Target, the tail completion and sheath stabilizer protein: MNQYSELLRYIKSLAQADILVNTVTKGDFDTLDLDKMNIFPLVHIAITGASFTNGSTVNFSVQVGCFDIRDINKEIRDNKFWEQDNEVDNHNTTLAVLNRMWLKMFVDFEENNITASESPSLDIYTFVRSNTLDGWILSFDVEVPNTTINLCTG

Starting binder, an 88-residue minibinder: QFNILYDFNYNKDLFFKLKARVKDPKFQKLFAEAEKVFEEKGKKIKELLKKAEKNGSRKGLLEAARALLEPDDAIQELLKIFREIERN

Predicted complex (target, then binder):
Amino acid sequence: MNQYSELLRYIKSLAQADILVNTVTKGDFDTLDLDKMNIFPLVHIAITGASFTNGSTVNFSVQVGCFDIRDINKEIRDNKFWEQDNEVDNHNTTLAVLNRMWLKMFVDFEENNITASESPSLDIYTFVRSNTLDGWILSFDVEVPNTTINLCTG
Amino acid sequence: QFNILYDFNYNKDLFFKLKARVKDPKFQKLFAEAEKVFEEKGKKIKELLKKAEKNGSRKGLLEAARALLEPDDAIQELLKIFREIERN
Repeated sequence: MNQYSELLRYIKSLAQADILVNTVTKGDFDTLDLDKMNIFPLVHIAITGASFTNGSTVNFSVQVGCFDIRDINKEIRDNKFWEQDNEVDNHNTTLAVLNRMWLKMFVDFEENNITASESPSLDIYTFVRSNTLDGWILSFDVEVPNTTINLCTG
Repeated sequence: QFNILYDFNYNKDLFFKLKARVKDPKFQKLFAEAEKVFEEKGKKIKELLKKAEKNGSRKGLLEAARALLEPDDAIQELLKIFREIERN
């Protein structure tokens, strides 16, 4: 339990520190209501699973999504493939956010002897709702040490 | 290691886009400072990555990532300008 909340708080802090990120949310991706979100770019953090590896570590499966809003009112330029809207810019921006977050995690995990995926996956997304959102989802596993657990009075 | 070069190239591409779009002379000093930072940081990162590849060293990759992630005021100011332009 403490390892879960500590991991979640750590990832949240990385997203909040990123100058491009305006909103950070958490929870199952199925519960994310992008129609209610009004400040982008947004980072969504989901810890999707856990497994016990031994008595000293817990493995968590993590997804971090980053999304930005497509500007349907942007002026159209002569270059119809690149400048009809900001789709490519949104995917570049959201990928850069996730890449920077992963690099920070890589540094922190290596310095603390935390084992994580060698090659985390990235999947591209576009969500079409009342607004169109472009982004990526970063997925990885991480083994965290079994650290201090708050004792319940019992 | 490709992730390190990707982030560096993204920030560099953003810099050139801003320089082309923002013509207000009050930003000339910032753009000059940022260009110098990209040249110096780029050389350092490429040297560290080359050293890490030659030695097969995970420590070298860590040093390159740290160099990339080191804060720089000029780059942070560029990101703030980009954020403000994208919201308008």

The site was a largely helical face of the target, running from D89 to E111, together with a loop carrying I19 and L20. The binder's first helix lay along target residues D89 to L103, its third met L103 to E111, and its fourth covered the loop. All structures were computed, and every gain or loss in binding was a prediction rather than a measurement. Each step mutated the best design so far, called the parent.

The first step, Y6A, removed a tyrosine in the binder's first helix that rested against target L95, A96 and N99. The mutant scored level with the parent and was not kept. Alanine only grazed target N99, while binder R21 picked up target N79. Despite its broad contact, the ring seemed dispensable.

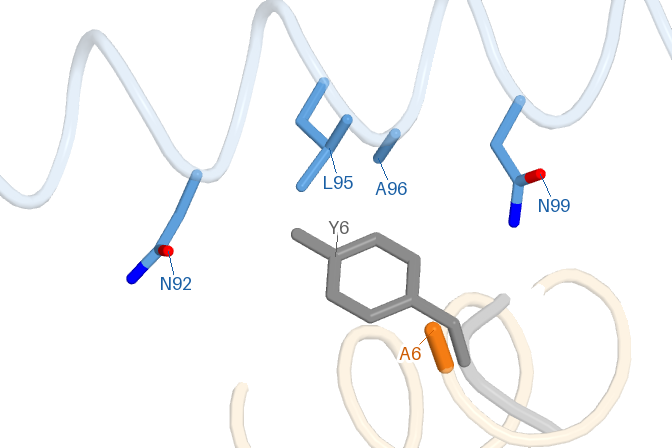
Y6A near target L95, A96 and N99, with the old side chain gray, the new one orange and target residues blue. These views use one predicted model apiece and draw its polar contacts as dashes; the description keeps to bonds found in a majority of the models.

F82M replaced a phenylalanine in the fourth helix that leaned on target L20. This design was predicted to bind worse. It could not be placed reliably on the target, so its contacts were unknown, but flexible methionine may have supported this corner less well than a rigid ring.

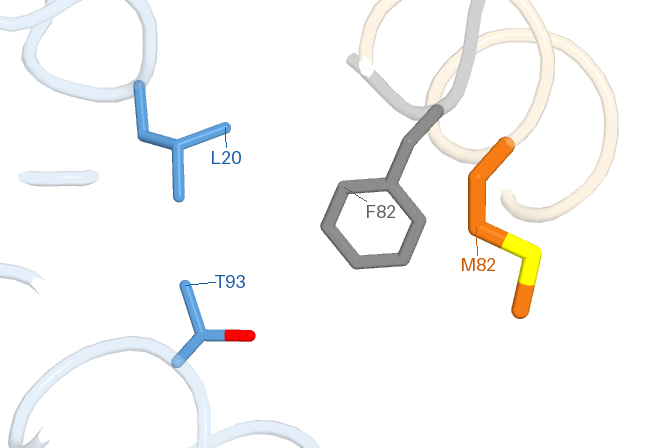
F82M with target L20 and T93.

Near the binder's C-terminus, R87L took away a salt bridge to target D68. Predicted binding hardly changed, and the parent stayed. Leucine found no lasting partner, suggesting that the bridge had added little, as is common for charge pairs exposed to water.

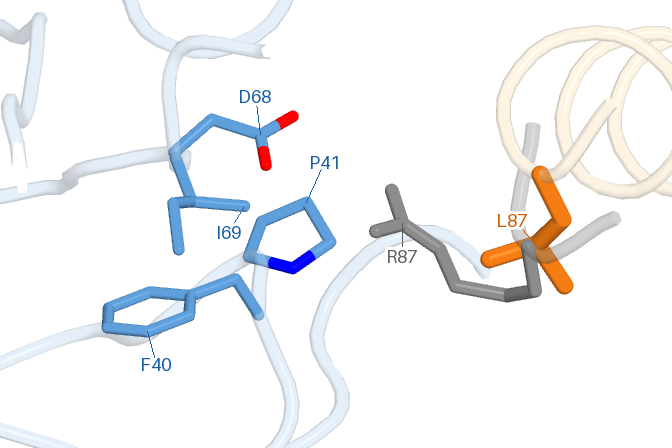
R87L with target F40, P41, D68 and I69.

In the third helix, L62V shortened a leucine that touched target V107. The mutant outperformed the parent in silico and took its place. Valine nestled against target F106, V107 and E110, while binder R83 traded its hydrogen bonds for contact with target L20 and P41. Replacing leucine may have let the helix settle differently.

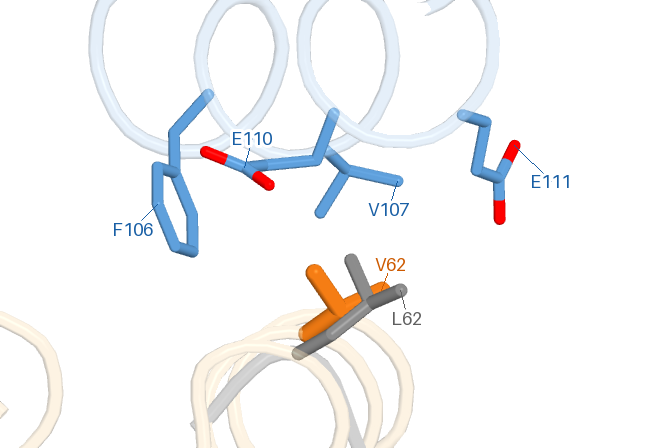
L62V among target F106, V107, E110 and E111.

Next came R58T, at a third-helix arginine that formed salt bridges with target E110 and E118. It scored about the same as the parent and was set aside. Threonine hydrogen-bonded to target E110, so a small polar group apparently served as well as a positive charge.

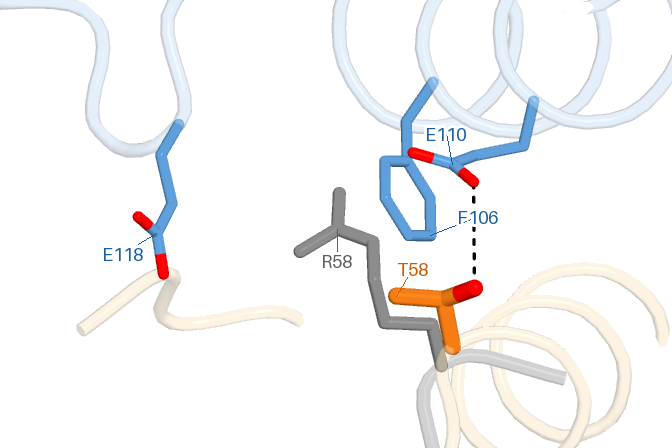
R58T with target F106, E110 and E118.

One step combined F2K, at an N-terminal loop position with no regular target contact, and L61F, at a third-helix leucine lying against target F106. The pair underperformed in silico, and no dependable model of the complex emerged. The larger ring may have crowded target F106, though losing binder F2 could equally have been responsible.

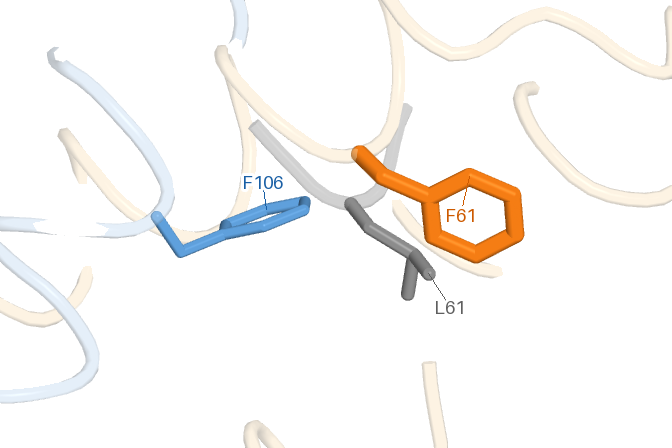
L61F beside target F106.

D7E lengthened a first-helix aspartate that paired with target R100 and touched L103, while L61I reshaped the leucine beside target F106. The result was predicted to bind much like the parent, which was retained. Glutamate preserved the salt bridge and isoleucine still met target F106, consistent with both swaps conserving the original chemistry.

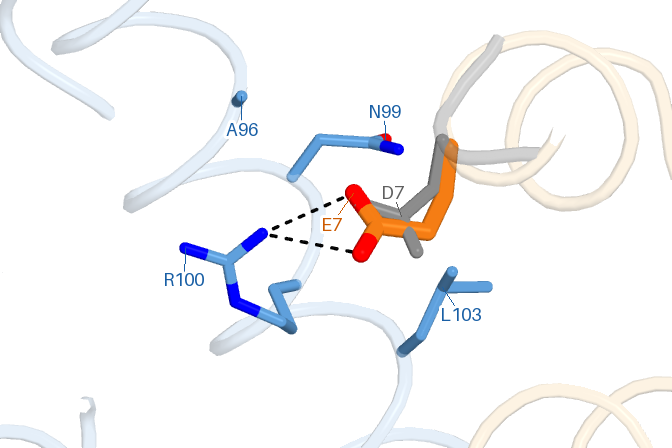
D7E with target A96, N99, R100 and L103.

N3V altered a loop asparagine that made a backbone hydrogen bond with target N99, and D7R reversed the charge facing target R100. Together they scored far below the parent. The binder's position became uncertain. Repulsion between the arginines was a plausible cause, but the valine's share could not be separated.

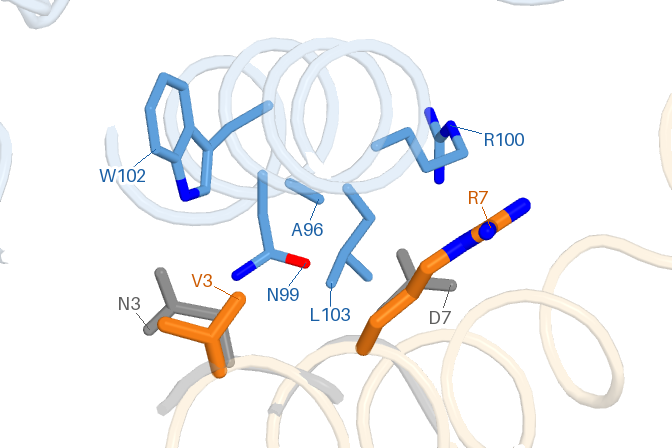
D7R and N3V with target A96, N99, R100, W102 and L103.

V62E put an acid in place of the valine that met target F106, V107 and E110. There was no clear change in predicted binding, and valine stayed. Glutamate lay against target E110 despite their like charges and lost the hydrophobic contacts. The contacts did not explain this tolerance, which cautioned against crediting valine's earlier gain to hydrophobic packing alone.

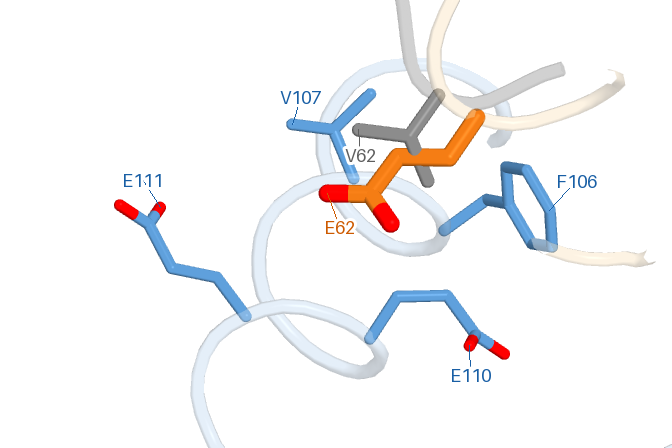
V62E among target F106, V107, E110 and E111.

D7Q removed the charge from the aspartate that bridged to target R100 and touched L103. It was predicted to bind better and became the parent. Glutamine hydrogen-bonded to target N99 and lay along R100 and L103, with some contacts shifting elsewhere. Since similarly sized glutamate had brought no gain alongside L61I, the advantage probably came from the amide, which can donate hydrogen bonds as well as accept them.

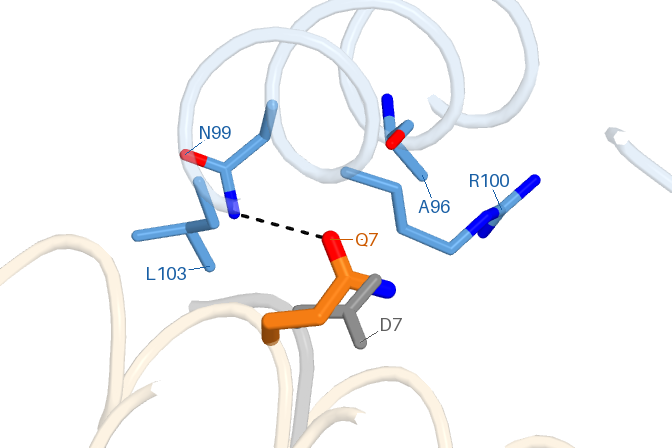
D7Q with target A96, N99, R100 and L103.

L69I changed a third-helix leucine resting on target L103 and K104, and F82V shrank the ring against target L20. This combination scored below the parent. Isoleucine touched target K104 and V107 but left L103, and valine lost hold of L20. Either loss could have mattered, although the earlier F82M result also pointed to a preference for phenylalanine.

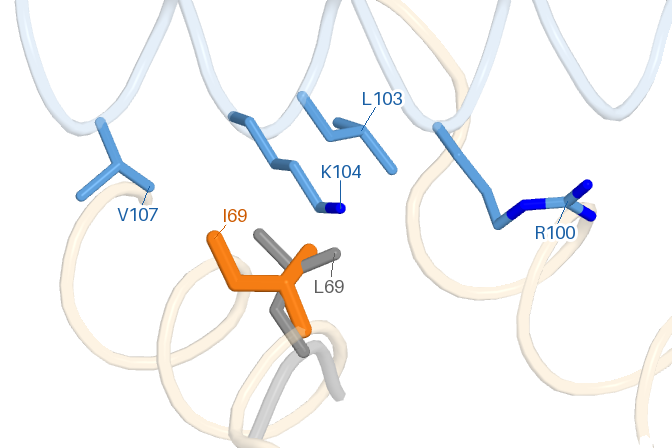
L69I with target R100, L103, K104 and V107.

I81L affected a fourth-helix residue that did not consistently reach the target. The design tied with the parent in silico and went no further. Leucine also stayed clear of the target, so this conservative swap probably had little to act on.

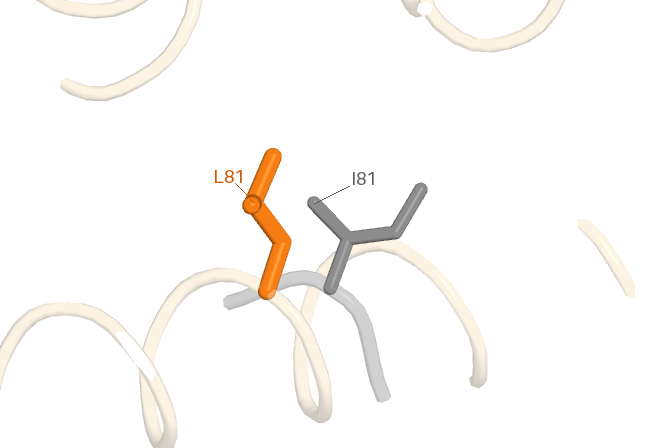
I81L, with no target residue close enough to draw.

N3S returned to the asparagine whose backbone bonded to target N99, and was paired with F38L, off the interface in the second helix. The double mutant scored above the parent, and both mutations were carried forward. Serine kept the backbone bond and added its own hydrogen bond to target N99, while leucine remained out of contact. That bond offered a likely explanation, but an effect of F38L on the binder's fold could not be excluded.

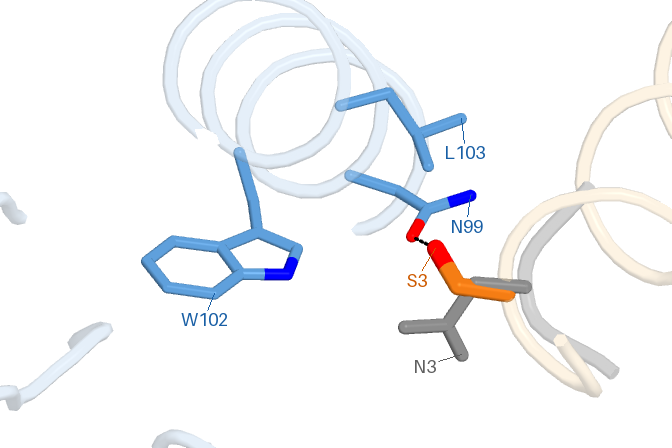
N3S with target N99, W102 and L103.

D13N, in the first helix, and P71A, in a loop, changed residues without stable target partners. Predicted binding was essentially unaltered, and neither was adopted. The new side chains did not engage the target either, and the contact shifts elsewhere apparently mattered little.

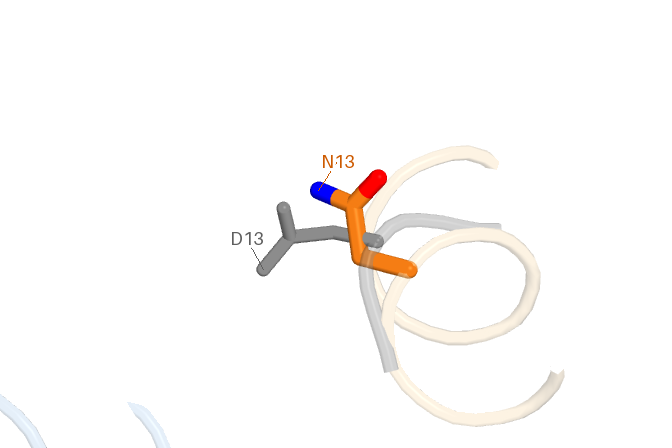
D13N, with no target residue near enough to show.

Y10R replaced a first-helix tyrosine sitting over target A96. The mutant was predicted to bind far worse. Arginine still touched target A96 and also reached N92, so lost contact was not the explanation. It may have been costly to put a positive charge over a small hydrophobic residue, close to target R100.

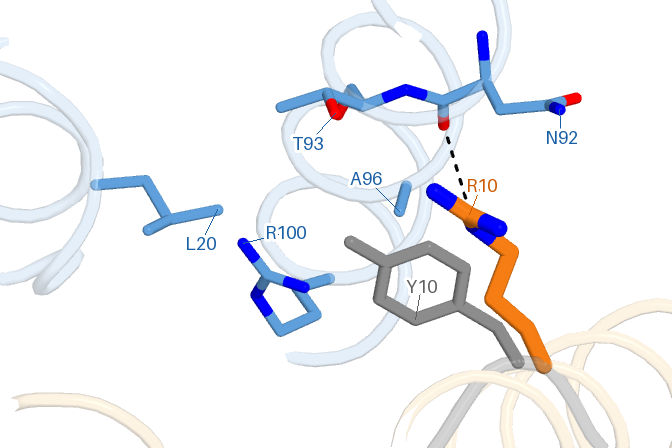
Y10R with target L20, N92, T93, A96 and R100.

K36R changed a second-helix residue away from the target, while R83F replaced a fourth-helix arginine that hydrogen-bonded to target N22 and the backbone of I19. The design underperformed the parent in silico. Binder R36 made no lasting contact, and phenylalanine met target L20 but could not supply those bonds. Their loss was the likelier cause, though R83F was never tested alone.

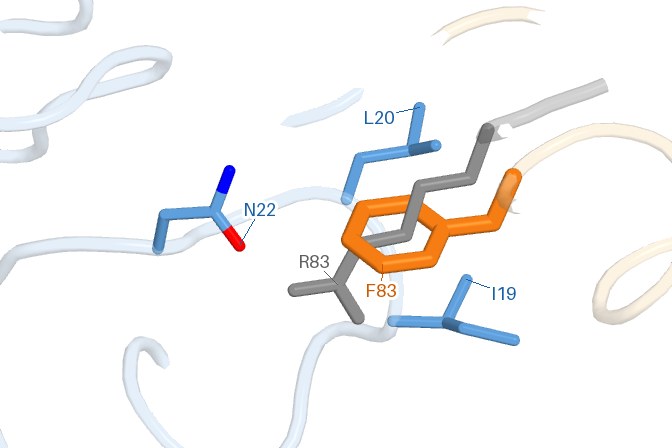
R83F with target I19, L20 and N22.

F8H altered a first-helix residue outside the interface, and Q76D a fourth-helix glutamine that just brushed target I19. The pair outperformed the parent in silico and was kept. Histidine stayed off the target, while aspartate sat against target I19 and binder L79 regained target L20. Binder R83 lost its bond to target N22, and binder E86 approached the like-charged target D68. These mixed changes did not clearly explain the gain or assign it to either mutation.

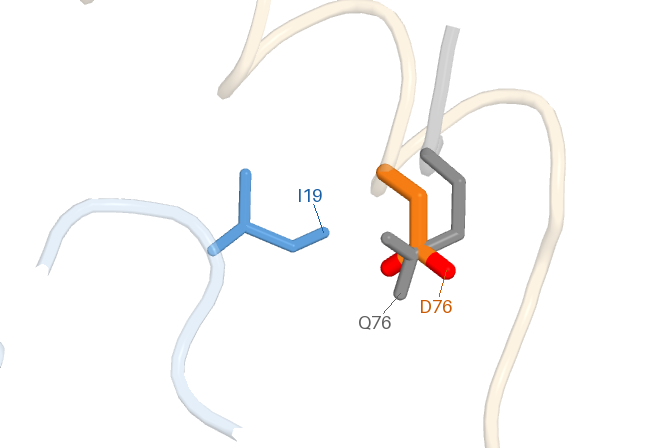
Q76D beside target I19.

That design was the best overall. It carried N3S, D7Q, F8H, F38L, L62V and Q76D, had a confidently modelled interface, and was predicted to bind far better than the start.

Final binder: QFSILYQHNYNKDLFFKLKARVKDPKFQKLFAEAEKVLEEKGKKIKELLKKAEKNGSRKGLVEAARALLEPDDAIDELLKIFREIERN

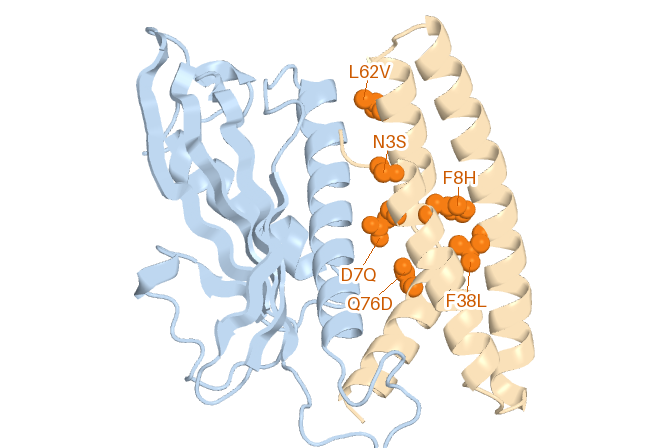
The final complex, with the target pale blue, the binder pale orange and side chains that differ from the start as orange spheres.

Along the target's A96 to L103 stretch, the predictions favored glutamine at binder position 7, bonding to target N99, and tyrosine over arginine at 10. Serine at 3 belonged to a favorable pair, though its bond did not persist in the final model. Against target L103 to E111, they favored valine over leucine at binder position 62, with glutamate tolerated, and supported keeping leucine at 69 and leucine or isoleucine at 61. At the target's I19 and L20 loop, they favored phenylalanine at binder position 82 and, less certainly, arginine at 83 and aspartate at 76. Binder Y6, R58 and R87 were each replaceable. The changes to avoid were a positive charge near target R100, loss of the ring at binder position 82 and, tentatively, extra bulk against target F106 or loss of the hydrogen bond to the backbone of target I19.